The target is [ribosomal protein bS18]-alanine N-acetyltransferase from Gammaproteobacteria.

Target sequence: MPLIRSATPADIPAMLQIEQAANSHPWSEGTFSTCFGERYFNAVLMDDNDEVIGFYIGEKVAVEASLFNIGLLPEAQGKGYGQQLLQHFIAQAQDLGALDCWLEVRQSNANAIKLYEKCGFIQTGLRPGYYPTATGREDAILMALPLG

Starting minibinder sequence: MRFRRVYLVGNGRELRVFYRVGDEEADELLRALGYDPLEAEVDSVFENVEVDAERVEAVVEERGLRERLAERGIAIYVAEDEDRVYVEIDPIRR

Computed backbone of the complex, before any changes:
Amino acid sequence: MPLIRSATPADIPAMLQIEQAANSHPWSEGTFSTCFGERYFNAVLMDDNDEVIGFYIGEKVAVEASLFNIGLLPEAQGKGYGQQLLQHFIAQAQDLGALDCWLEVRQSNANAIKLYEKCGFIQTGLRPGYYPTATGREDAILMALPLG
Amino acid sequence: MRFRRVYLVGNGRELRVFYRVGDEEADELLRALGYDPLEAEVDSVFENVEVDAERVEAVVEERGLRERLAERGIAIYVAEDEDRVYVEIDPIRR
């Protein structure tokens, strides 16, 4: 049974591997390093062999929690683990006193958008041309989840 | 997070640059727009200077800032309202 635990900087190599396997413009190690500190709440998903197979990076500022990054190894996708990670993020945000959760997602990522909507997120806006693609740029959909 | 604010006398607009990462690119953008990069808490007043999102995007493109930042998983996003131009430099949100 996979387990979710708080992430530490020692997990950055595993997070970087997941990020690189899943994304065309991955975060760097340095970028991950900037996301550890008092305002962050980060987690990893462990498989039955104690290997990291997923993660999220969360930030809480005042009463708003933001999902900065969420990732799964490709072989771990399609098994409900994304929902488990997302539900853990939401629960942690609630425990920290957040009143809203926020995220951005590629307009073309229909599966992620469906997952976020299933968990109660609603589309609130758009950032034109936010994401790079092979042929140009793609819009980000802004989504929010009220927690109270 | 660092924050720079530039007031443009004469056209009544404000440029705001927010960044968690990409300090060098933020400074390069400001210099290319003609502003001395100051400490985040220092406001600057400039006269007879016009800045809009189109001008900022042109500098970003000319200097290749978006591509350079993207190599490290960092996004630069430019937005504009009636009174302000906003620049946000952050890890690419997923």

All structures and binding effects here are model predictions, so experiments might show something different.

Binding to the target after R94Q is predicted to improve. The binder's terminal Arg94 forms a salt bridge with target Glu19 and a hydrogen bond with Asn23, but sits near the target's positive Arg106. Gln94 hydrogen-bonds to Glu19 instead, keeps the bonds to the target backbone at His25 and Phe68, and adds packing against Glu19 and Trp27. A neutral amide probably suits this site because it offers polar contacts without charge repulsion. This variant becomes the template, the design on which further mutations are made.

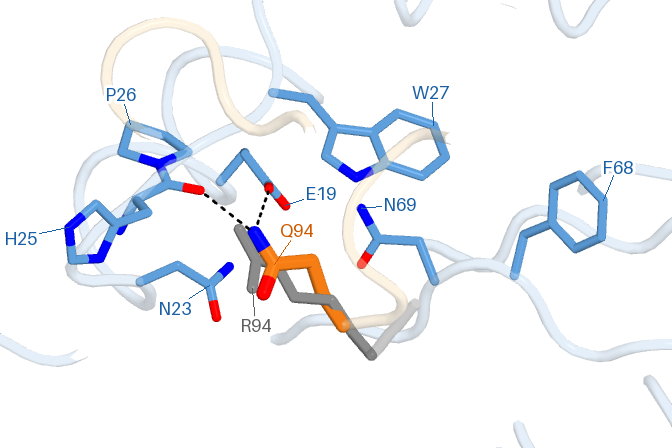
R94Q among target Glu19, Asn23, His25, Trp27 and Phe68, with the old side chain gray, the new one orange and target residues blue. The close-ups each come from a single predicted structure, whose polar contacts are dashed; the discussion ignores those that don't recur across predictions.

G22A brings no predicted change from the template. Neither glycine nor alanine makes lasting contact with the target from this binder loop, so the added methyl group seems to have nothing to engage. The template keeps Gly22.

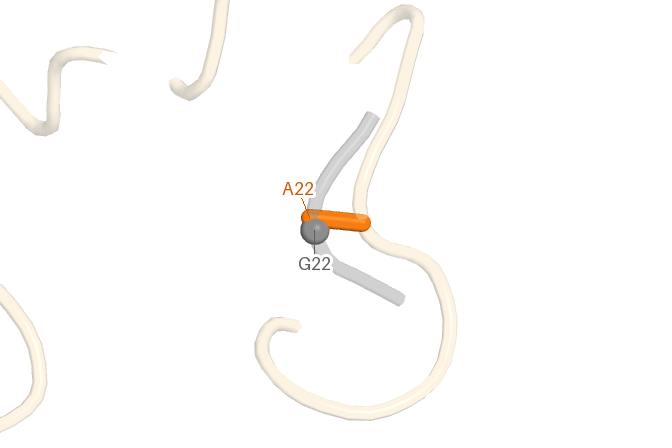
G22A, with no target residue near enough to be drawn.

Variant E67Q is computed to be affinity-preserving. Position 67 lies in the binder's third helix and has no stable target partner before or after the mutation, which suggests that its negative charge contributes little. Glu67 stays.

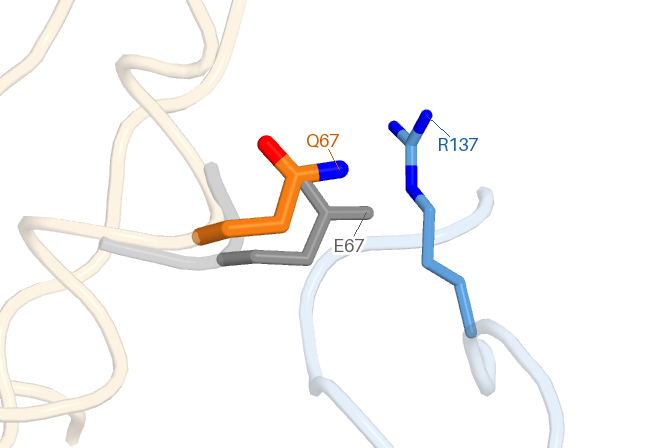
E67Q shown with target Arg137.

For the binder in complex with the target, G73Y is predicted to be a strongly affinity-reducing change. In the template, the loop residue Gly73 makes a backbone-to-backbone hydrogen bond with target Pro26. With tyrosine there, the model cannot place the binder reliably. Such a close approach of the chains may leave no room for a ring, or may need a backbone shape that favors glycine. Gly73 is retained.

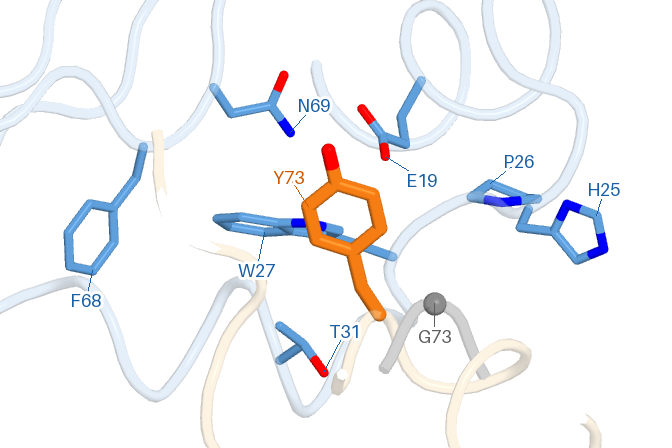
G73Y laid onto the template's pose, with target His25, Pro26, Trp27 and Thr31.

The model says that E88Q with P91W greatly weakens the interface. Both positions are on the binder's fifth strand, where Glu88 forms a salt bridge with target Arg127 and Pro91 rests against target Trp27 and Thr31. No dependable arrangement of the variant complex emerges. The lost charge pair, crowding by tryptophan, or both could be responsible, and neither mutation is kept.

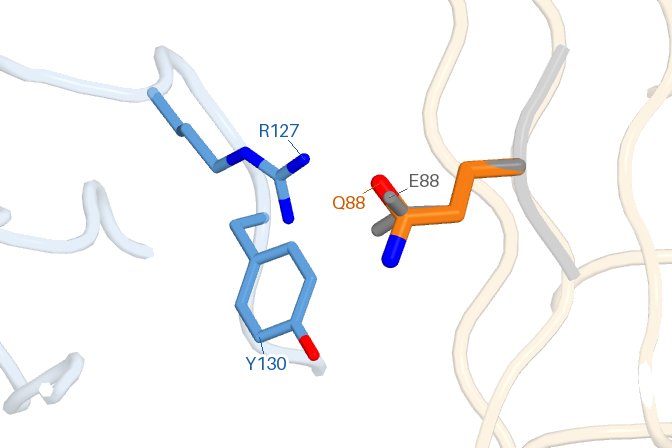
E88Q superimposed on the template's pose, beside target Arg127 and Tyr130.

Binding after E71R is expected to stay about the same. This mutation reverses a charge on the binder's third helix, but neither side chain holds a contact with the target, which probably explains the tolerance. The template is unchanged.

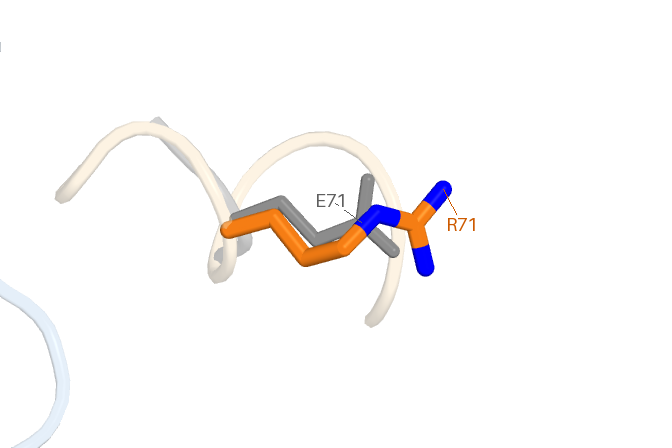
E71R, with no target residue within drawing distance.

F3K together with Q94R is a predicted regression from the template. Phe3, on the binder's first strand, lies against target Arg39, and lysine gives up that contact. Binder Arg94 regains its salt bridge with target Glu19, but loses the packing on Trp27 and again sits near Arg106. The first variant already favored glutamine over arginine here, so the reversion may be enough to explain the loss. Both mutations are dropped.

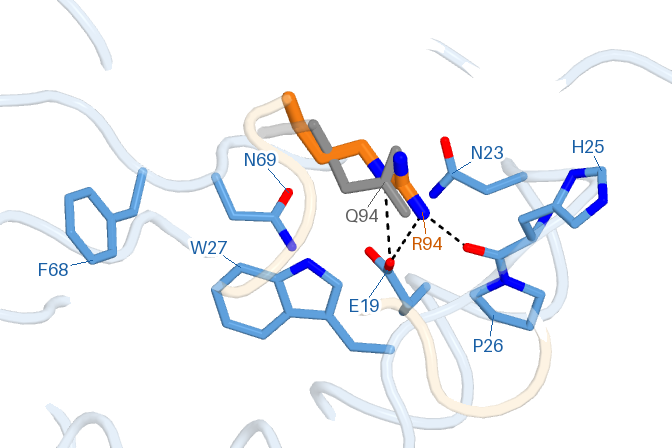
Q94R among target Glu19, Asn23, Trp27 and Asn69.

The variant combining R66E and Y77Q is modelled as sharply affinity-lowering. Arg66, in the binder's third helix, touches target Arg137 despite their like charges, while Tyr77 on the fourth strand packs against target Arg127, Pro128 and Tyr130. Glutamate might seem a better neighbor for Arg137, but the variant has no trustworthy bound structure in which to check. Losing the aromatic ring is a plausible cause, although this pair does not separate the two effects. The template stands.

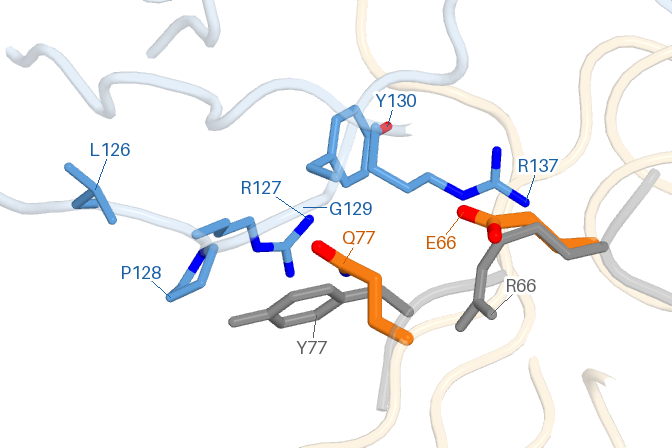
Y77Q and R66E laid onto the template's pose, with target Arg127, Pro128, Tyr130 and Arg137.

In the complex, R20Y with Q94K is computed to be an affinity-reducing change. The binder's loop residue Arg20 forms a salt bridge with target Glu59 and leans on Phe68, though it also lies near the like-charged Arg39. Tyr20 makes no persistent contact. Binder Lys94 keeps glutamine's packing and backbone bonds and pairs with target Glu19. The cost could come from the lost Arg20 contacts or from returning a positive charge to position 94. Neither mutation is carried forward.

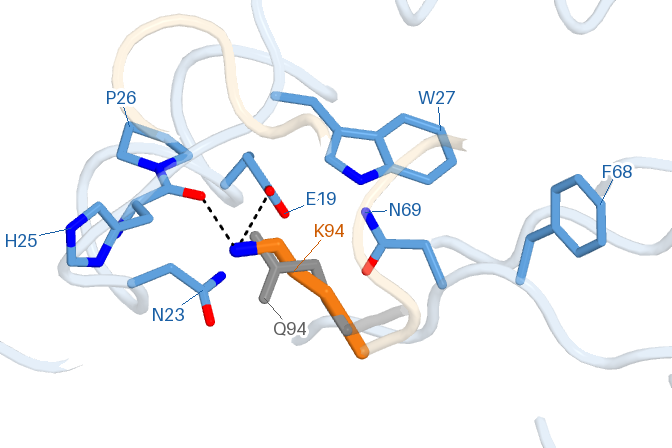
Q94K among target Glu19, Asn23, Trp27 and Asn69.

The model says that F3D leaves binding essentially intact. Aspartate loses the contact that binder Phe3 makes with target Arg39 and forms no stable salt bridge in its place. That packing therefore looks dispensable, which supports Q94R as the cause of the earlier loss alongside F3K. The template keeps Phe3.

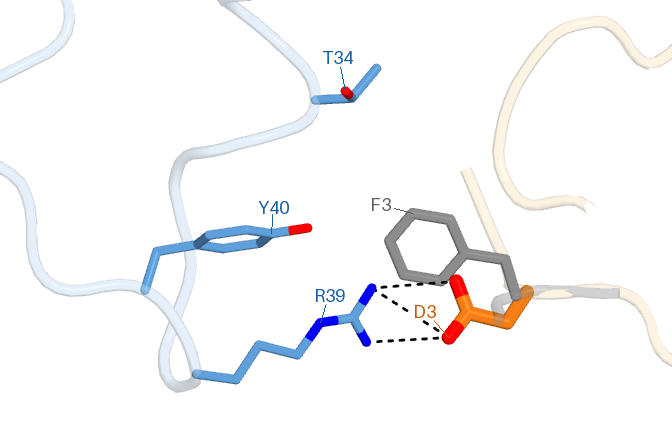
F3D shown with target Thr34, Arg39 and Tyr40.

Predicted binding after I74R falls steeply. Ile74, on the binder's fourth strand, only grazes target Thr31, yet the arginine variant cannot be positioned with confidence. So slight a contact does not explain the result. One possibility is that isoleucine supports the binder's own fold in a way that a long, charged side chain cannot. Ile74 stays.

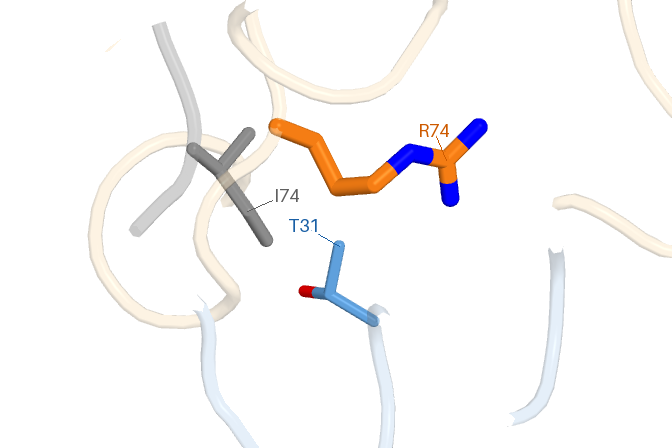
I74R shown with target Thr31.

Y77E is a large predicted regression from the template. It replaces the binder ring that lies against target Arg127, Pro128 and Tyr130 with a carboxylate, and the binding mode becomes uncertain. A possible charge pair with Arg127 appears to be no substitute for broad aromatic packing, a reading that also fits the variant containing Y77Q. Tyr77 is retained.

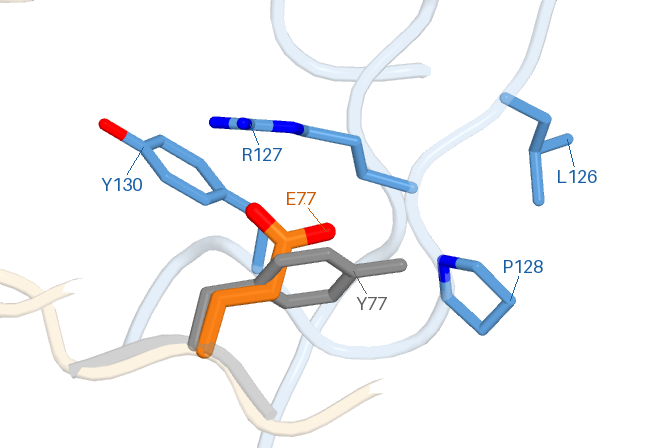
Y77E superimposed on the template's pose, with target Leu126, Arg127, Pro128 and Tyr130.

Variant R93P is computed to be severely affinity-lowering. In the binder's terminal loop, Arg93 packs against target Phe68, Glu104 and Tyr130 and makes backbone hydrogen bonds with Tyr130 and Tyr131. The model finds no convincing placement for the variant. Proline lacks both arginine's reach and a backbone NH, and it restricts the chain's shape, so it could disturb packing and hydrogen bonding alike. The mutation is discarded.

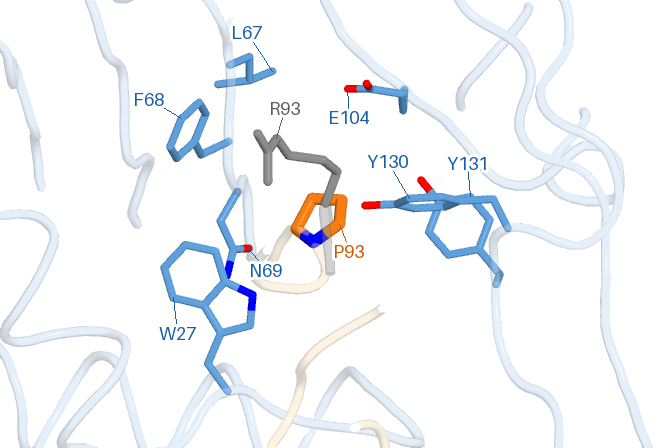
R93P laid onto the template's pose, with target Phe68, Glu104, Tyr130 and Tyr131.

For the modelled complex, E88W is a strongly affinity-reducing change. Tryptophan cannot reproduce the salt bridge between binder Glu88 and target Arg127, and no reliable bound structure results. Bulk may contribute, but this variant and the one containing E88Q both remove the negative charge, suggesting that the charge pair matters. Glu88 stays.

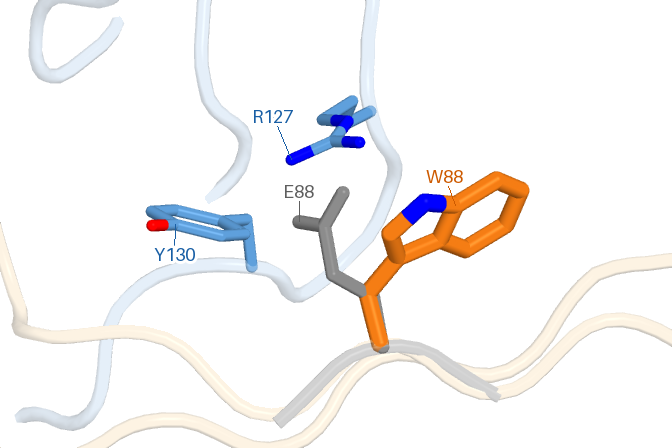
E88W superimposed on the template's pose, beside target Arg127 and Tyr130.

According to the model, M1A with R93Y weakens the interface drastically. The binder's Met1 only brushes target Arg39, whereas Arg93 sits among target Phe68, Glu104 and Tyr130. The variant's placement is too uncertain for new contacts to be read. Given R93P, losing the long, positive side chain beside Glu104 is the likelier cause, though M1A is not tested alone. Neither mutation is kept.

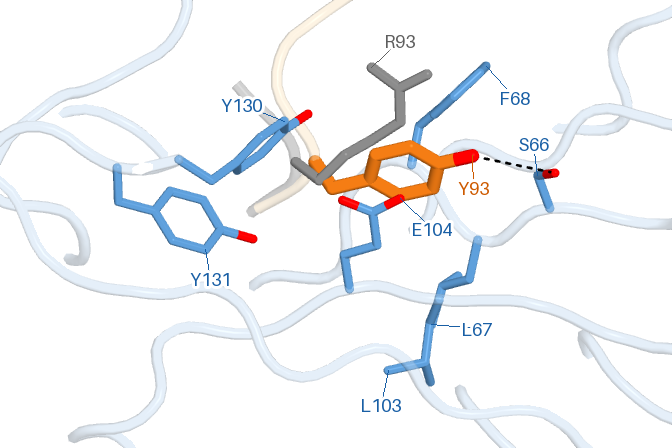
R93Y among target Phe68, Glu104, Tyr130 and Tyr131.

Binding to the target after R16L and R66F is predicted to improve. Position 16, on the binder's second strand, has no lasting target contact as either arginine or leucine. On the third helix, Phe66 preserves the packing against target Arg137, removes the like-charge pairing and also reaches target Pro132. These contacts point toward R66F, but no variant isolates it, and R16L could act through the binder's fold. Both mutations enter the template.

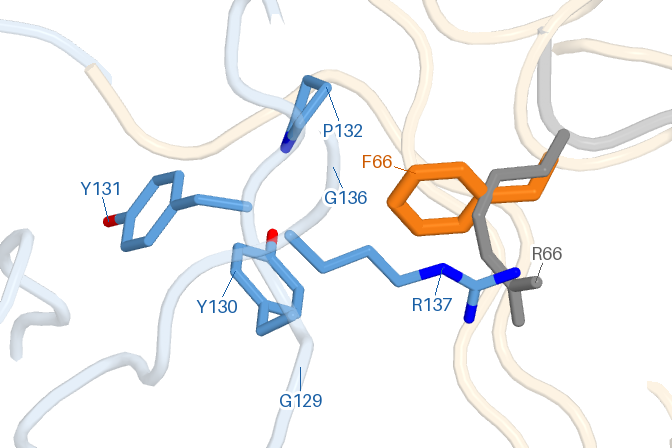
R66F shown with target Tyr131, Pro132, Gly136 and Arg137.

The best design overall carries R16L, R66F and R94Q. It is predicted to bind far better than the starting design, and its interface is modelled with confidence.

Final sequence: MRFRRVYLVGNGRELLVFYRVGDEEADELLRALGYDPLEAEVDSVFENVEVDAERVEAVVEERGLFERLAERGIAIYVAEDEDRVYVEIDPIRQ

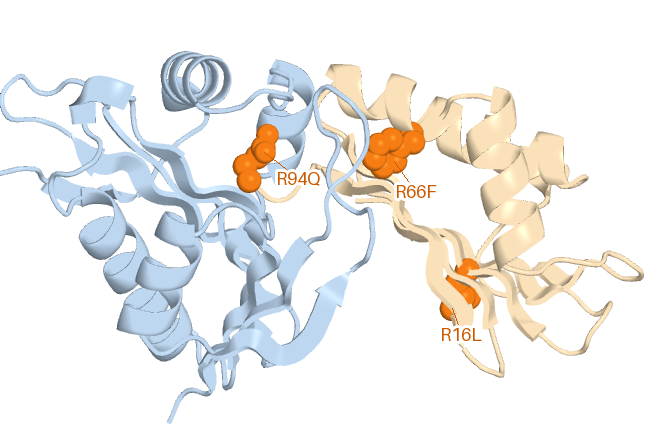
The whole final complex, with the target pale blue, the binder pale orange and the side chains changed by R16L, R66F and R94Q as orange spheres.

The predictions favor a binder anchored by its tail. Binder Pro91 and Ile92 supply nonpolar packing against target Trp27 and Tyr131, respectively, and Arg93 offers a long, positive side chain that forms a salt bridge with target Glu104 in the final model. At position 94, a neutral amide that hydrogen-bonds to target Glu19 is preferred. On the binder's strands, the model favors aromatic Tyr77 against target Arg127, Pro128 and Tyr130, and acidic Glu88 opposite Arg127. With support only from paired mutations, it also favors positive Arg20 facing target Glu59 and an uncharged aromatic at position 66 against target Pro132 and Arg137.

Binder positions 3, 22, 67 and 71 tolerate the single mutations tried, without predicted gain. The changes to avoid are bulk at Gly73, a long charged side chain at Ile74, and the loss of Tyr77, Glu88 or Arg93. Both predicted gains remove a binder arginine from beside a target arginine, which suggests checking every nearby charge before counting a contact as favorable.